Side-chain swaps in a nanobody against an HPF/RaiA family protein

The binder covers a patch made mostly of beta strands, where nonpolar side chains lie beside glutamates and a histidine. This surface belongs to an HPF/RaiA family ribosome-associated protein from a Gemmatimonadota bacterium. All structures and binding effects here are computed estimates, untested by experiment.

Target sequence, possibly one domain of the protein: MIPTRITAHGCEISSTVRTQAEGLAQRWPRFDPAVMEVSFVFGMEGRDHTSEAIVSRRRRQAVVASGQGPDFRVALDDLDCHMRRILRKDRQKRKDYRNS

Starting nanobody: QVQLQESGGGLVQAGGSLRLSCAKSGRTSSTETMGWFRQAPGKEREFVAAILLNNAITNYADSVKGRFTILRDKGMNTAYLQMNSLEPEDTAVYYCAAKDRIGLSEGRFDFWGQGTQVTVSS

This is the structural model for those sequences.
């Protein structure tokens, strides 16, 4: 189980949103097994709901991604889309350096 | 209250480098994140970079990745922005910012400096 921290600023996080975030944290290691810990930060920008993930990794730089939307579920979906892209790109770069 | 003081701005030729510094003072023990924003004439202020003070995790705007580096000192009272390969499009007033919570994406910061001008000539 990946340790997961949730912080909320100026807002409250439902149990459904908490469960969604925790689920993302357990699925992201499929893209990078070095994932060690995930911190989620939830907030509001005007009426936009925001989410951020700071993903700590063993022997690699941390990865930061964010998402937004009309509610926290959509913000987390947006975050997941961005996080998966970052992790895939990073893996491809590592393969390229190793093979060159 | 946290007070922020920028320094290191100036005029530089395209391709050159500058290092900005931001010292924080006052009630600083709760500050978790420092960052840099910039505002060019006639444009909205935009995010440049942020750093978590406790573990130095960083985030950068796409437009500056690979050229700019945000750093902090061991005492966690000063953040730096090392700017390399400067282009005329980097001309702006650069603002130091801080907040008392973690968060590295662009968003609301609570404390702001007065800004320092960076001008990149062609």

Numbering is sequential along each chain. Every swap is in the nanobody's CDR2 or CDR3 loop, and each round is compared with the parent, the best design so far.

1. Binder Arg101 rests against target His9, and Gly107 grazes target Glu45. Good or bad for binding: histidine in place of Arg101 and alanine in place of Gly107? Good, by prediction, and both carry forward. His101 keeps the His9 contact, while Ala107 settles against Glu45. Binder Arg108 gains contact with target Gly43, a salt bridge to Glu45 and a hydrogen bond to Thr50. The loop may sit more snugly, though neither swap can be credited alone.

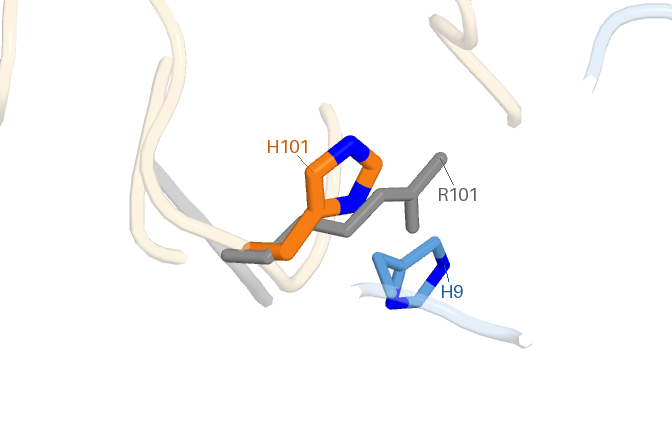
Histidine in place of Arg101 near target His9, with the old side chain gray, the new one orange and the target blue. In every panel, a dashed line is a polar contact in that particular model; a bond that most other predictions lack is treated as absent in the text.

2. In CDR2, Ile57 lies against target Ile54, and Asn59 against target Val64. How would you rate methionine in place of Ile57 with valine in place of Asn59: helps, hurts or neutral? The pair is predicted to hurt badly, so the parent stays. No reliable binding arrangement emerges. Both newcomers are nonpolar, which suggests that greasiness alone does not satisfy this patch.

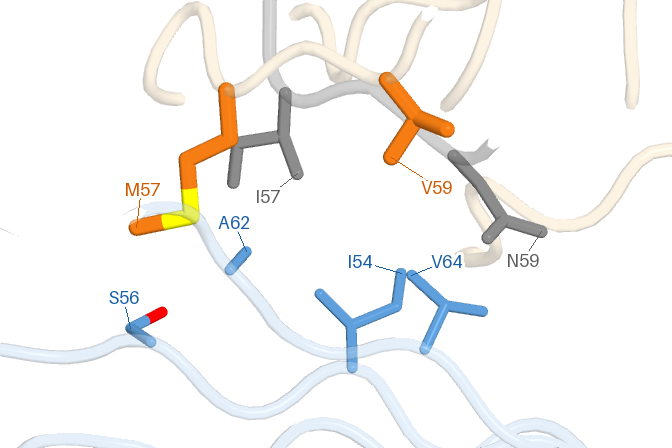
The swaps to Met57 and Val59, with target Ile54, Ser56, Ala62 and Val64.

3. Binder Asn59 meets target Val64, while Ile102 brushes target Val41 and Ile54. Do serine in place of Asn59 and arginine in place of Ile102 improve binding, or are they a liability? They are a severe predicted liability and are dropped. The complex cannot be modelled with confidence. Serine may fall short of Val64, or arginine's charge may sit poorly among nonpolar neighbours.

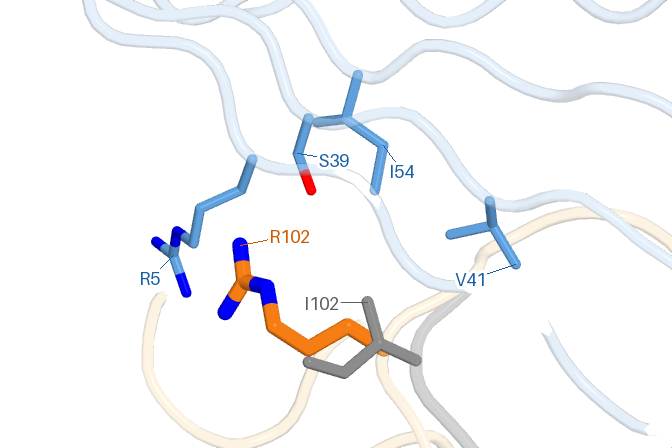
Arginine in place of Ile102, with target Arg5, Ser39, Val41 and Ile54.

4. Binder Ile57 makes a nonpolar contact with target Ile54. Is arginine in place of Ile57 good or bad for binding? Very bad, the prediction says, and isoleucine stays. The nanobody has no convincing placement. This lone swap suggests that a long, charged chain cannot stand in for compact hydrophobic packing here.

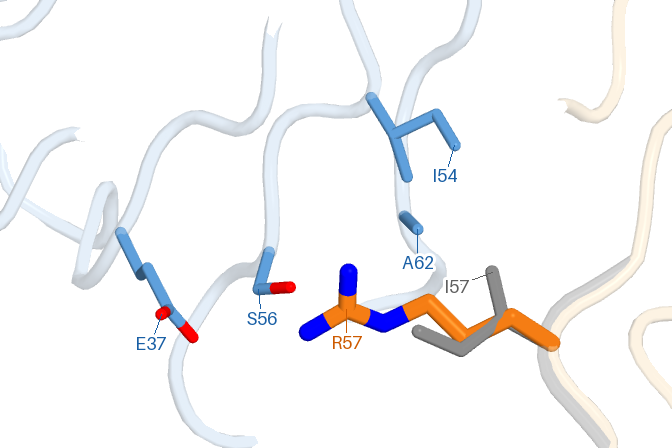
Arginine in place of Ile57, overlaid on the parent's pose, with target Glu37, Ile54, Ser56 and Ala62.

5. Binder Leu52 skims target Ile54, and His101 leans on target His9. Do valine in place of Leu52 and arginine in place of His101 help, hurt or do neither? They hurt predicted binding greatly and are discarded. No dependable pose is found. Arg101 was compatible with a pose in the starting design, so the shorter valine, or the combination, may be responsible.

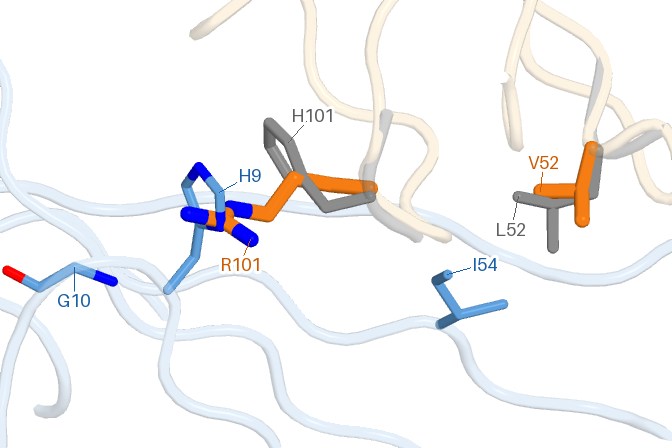
The swaps to Val52 and Arg101, overlaid on the parent's pose, with target His9, Gly10 and Ile54.

6. Binder Ser105 lies against target Glu52, hydrogen bonding through both backbone and side chain. Gly103 lightly touches target Val41, Glu52 and Ile54. Are aspartate in place of Gly103 and aspartate in place of Ser105 an improvement or a liability? A major liability in the model, so neither is kept. The docking becomes uncertain, plausibly because the new negative charges repel Glu52.

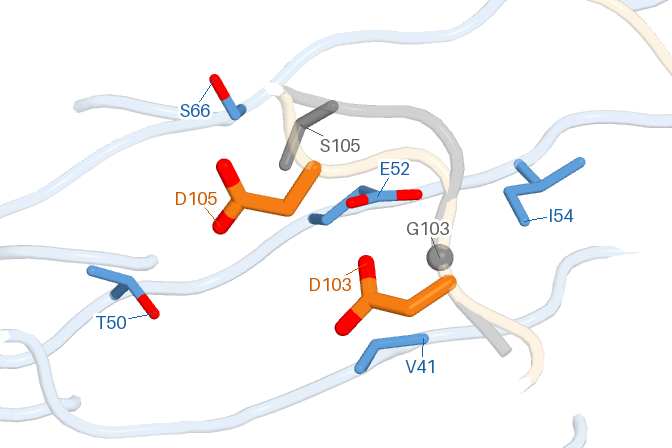
The swaps to Asp103 and Asp105, overlaid on the parent's pose, with target Val41, Thr50, Glu52, Ile54 and Ser66.

7. Neither Glu106 nor Asp110 of the binder consistently touches the target. Good or bad for binding: glycine in place of Glu106 and alanine in place of Asp110? Good, as computed, and this becomes the parent. The new residues also lack lasting contacts. Binder Ser105 loses its packing against target Glu52 while keeping its hydrogen bonds, and Arg108 loses its salt bridge to target Glu45. Contacts do not explain the gain, but shedding negative charge may ease the approach to those glutamates.

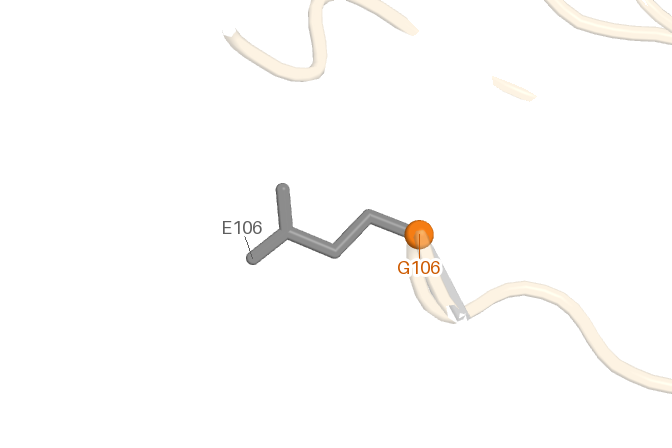
Glycine in place of Glu106, with no target residue close enough to draw.

8. Binder Ile102 grazes target His9, Val41 and Ile54, and Ala107 now only brushes target Glu45. How do you rate leucine in place of Ile102 with histidine in place of Ala107? The pair hurts heavily in the prediction and is set aside. His107 presses against Glu45 and hydrogen bonds to it, while Leu102 retains only a faint touch on Val41. Isoleucine's shape may matter, but the contacts do not readily explain so large a drop.

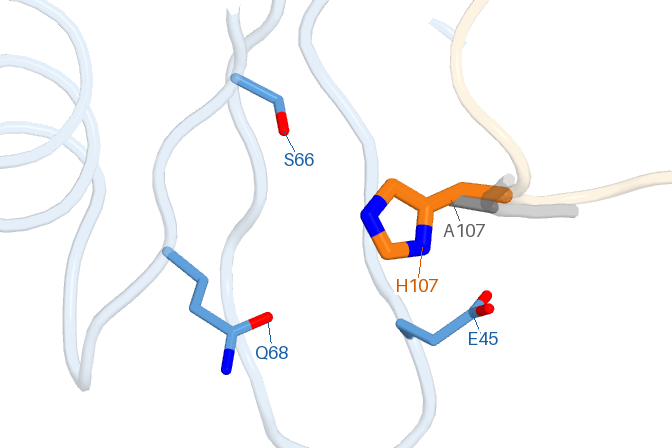
Histidine in place of Ala107, with target Glu45, Ser66 and Gln68.

9. Binder Asn59 sits against target Val64. Does arginine in place of Asn59 improve binding, or is it a liability? It is expected to be a serious liability, and asparagine remains. The model cannot place the nanobody reliably. With serine and valine also appearing in weaker designs, asparagine's particular size and neutral amide may suit this spot.

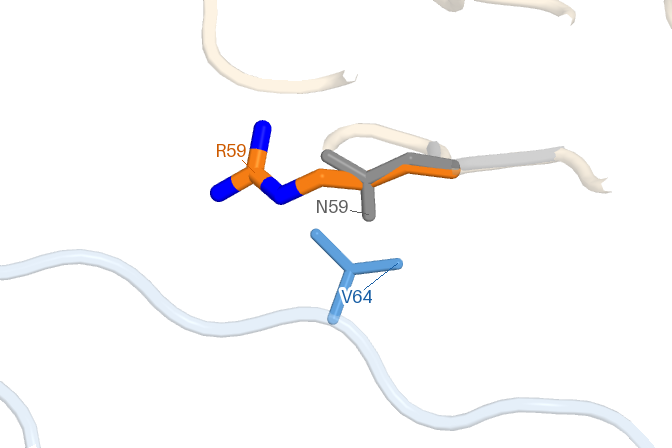
Arginine in place of Asn59, overlaid on the parent's pose, with target Val64.

10. Binder Ser105 hydrogen bonds to target Glu52 through its backbone and hydroxyl. Good or bad for binding: tyrosine in place of Ser105? Very bad, by prediction, so serine stays. No trustworthy complex results. Tyrosine has a hydroxyl too, but its ring probably holds that group too far out to reproduce serine's close bonding.

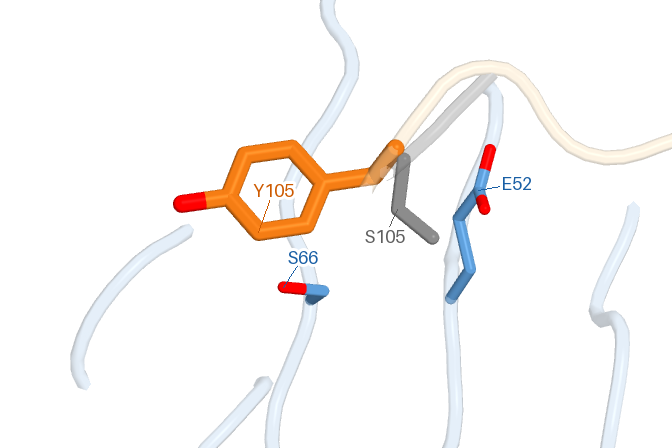
Tyrosine in place of Ser105, with target Glu52 and Ser66.

11. Binder Gly103 just reaches target Glu52, the hydrogen-bond partner of Ser105. Do alanine in place of Gly103 and arginine in place of Ser105 help, hurt or change nothing? They hurt computed binding sharply and are not kept. The pose is left unresolved. Although arginine complements glutamate's charge, this stretch may have no room for larger side chains.

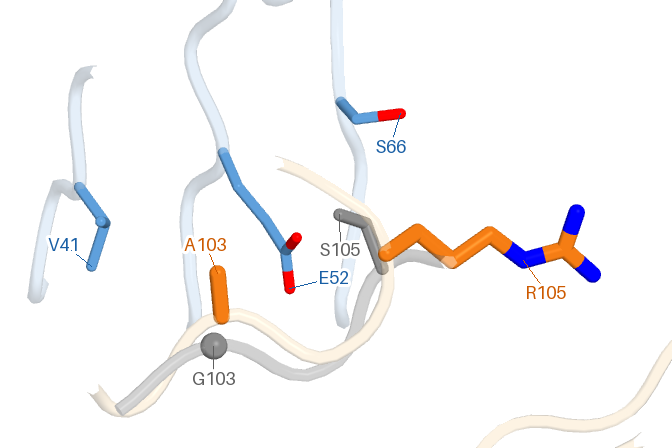
The swaps to Ala103 and Arg105, with target Val41, Glu52 and Ser66.

12. Binder His101 contacts target His9, while Arg108 lies over target Gly43 and hydrogen bonds to Thr50. Are arginine in place of His101 and glycine in place of Arg108 an improvement or a liability? A large predicted liability, leaving the parent unchanged. Arg101 still meets His9, and Gly108 makes a backbone hydrogen bond to target Glu45, but its Gly43 and Thr50 contacts are gone. Losing that long side chain is a likely cause, though it is not tested alone.

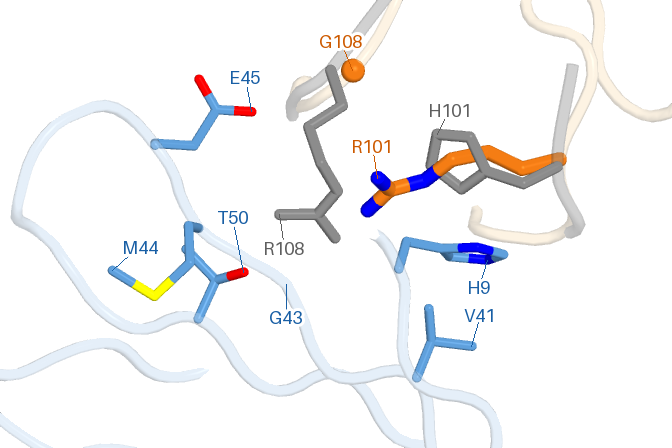
The swaps to Arg101 and Gly108, with target His9, Val41, Gly43, Met44, Glu45 and Thr50.

13. Binder Gly103 skims target Glu52, and Ser105 hydrogen bonds to it. Is leucine in place of Gly103, together with threonine in place of Ser105, good or bad for binding? Very bad in the model, and both are dropped. No credible placement appears. Threonine preserves a nearby hydroxyl, but its extra methyl or leucine's bulk could crowd the loop.

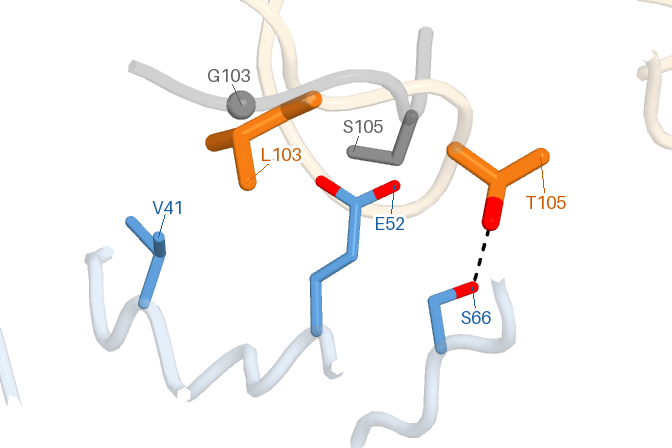
The swaps to Leu103 and Thr105, with target Val41, Glu52 and Ser66.

14. Binder Asn59 rests against target Val64, and Gly103 lightly meets target Glu52. How would you rate tyrosine in place of Asn59 with proline in place of Gly103? They are predicted to hurt greatly, so the parent holds. The binding arrangement is again uncertain. Tyrosine may fit poorly, or proline may forbid a backbone shape that glycine allows.

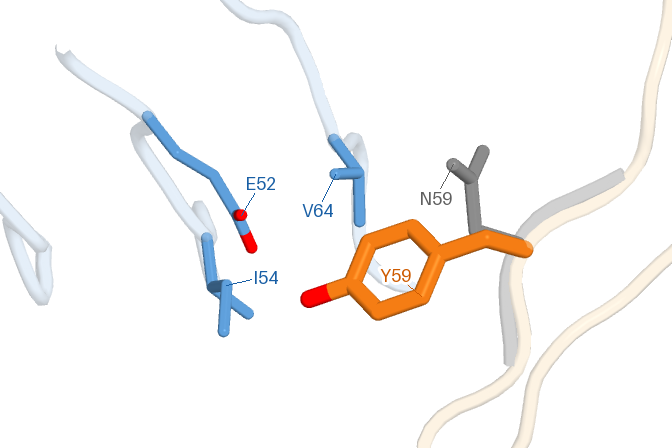
Tyrosine in place of Asn59, overlaid on the parent's pose, with target Glu52, Ile54 and Val64.

15. Binder Leu104 nestles against target Ile54 and Val64, its backbone hydrogen bonding to Glu52, and Ala107 brushes target Glu45. Do lysine in place of Leu104 and aspartate in place of Ala107 improve binding, or are they a liability? They are a severe computed liability and are discarded. The model settles on no reliable pose. Lysine would bring charge to a nonpolar patch, and aspartate could repel Glu45.

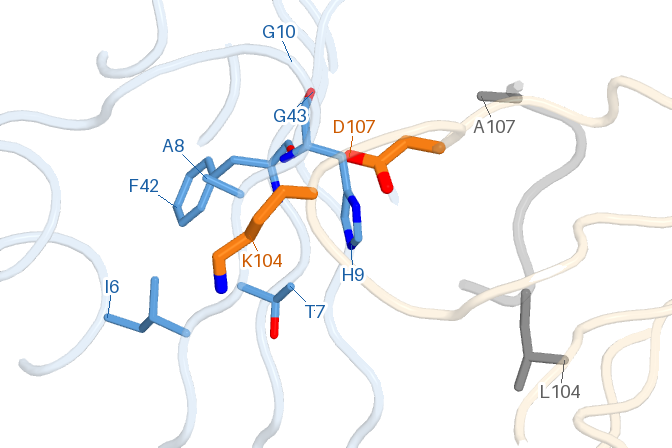
The swaps to Lys104 and Asp107, overlaid on the parent's pose, with target Ile6, Thr7, Ala8, His9, Gly10, Phe42 and Gly43.

16. Binder Ala107 makes only slight contact with target Glu45. Good or bad for binding: phenylalanine in place of Ala107? Good, by prediction, and it is kept. The ring lies against both Glu45 and Thr50 of the target, probably covering nonpolar parts of their side chains that alanine leaves exposed.

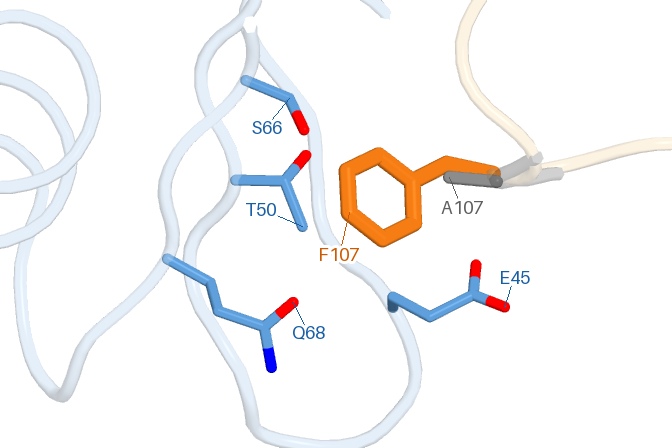
Phenylalanine in place of Ala107, with target Glu45, Thr50, Ser66 and Gln68.

Round 16 gives the best design overall, differing from the start at His101, Gly106, Phe107 and Ala110. Its predicted binding is far better than the starting nanobody's, though the modelled interface is only moderately certain.

Final nanobody: QVQLQESGGGLVQAGGSLRLSCAKSGRTSSTETMGWFRQAPGKEREFVAAILLNNAITNYADSVKGRFTILRDKGMNTAYLQMNSLEPEDTAVYYCAAKDHIGLSGFRFAFWGQGTQVTVSS

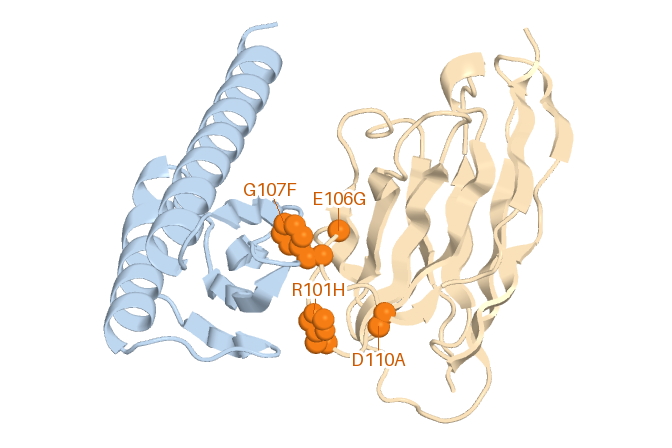
The whole final complex, target pale blue and binder pale orange, with side chains that differ from the start as orange spheres.

The predictions favor a binder that covers the target's nonpolar patch and hydrogen bonds to the glutamates beside it. Hydrophobic Leu104 meets target Ile54 and Val64, Ile57 meets target Ile54 and Ala62, and neutral Asn59 meets Val64. Target Glu52 is held by the backbone of Leu104 and by small, hydroxyl-bearing Ser105. Nearby, the favored residues are an aromatic Phe107 against target Glu45 and Thr50, a long Arg108 reaching target Gly43 and Thr50 with its backbone bonded to Glu45, and His101 against target His9.

The predictions also favor removing the binder's acids at 106 and 110, tested only together. They disfavor arginine at 57 or 59 and tyrosine at 105. On the weaker evidence of paired swaps, they also argue against enlarging Gly103, charging Leu104, stripping Arg108 of its side chain or adding acids near the target's glutamates.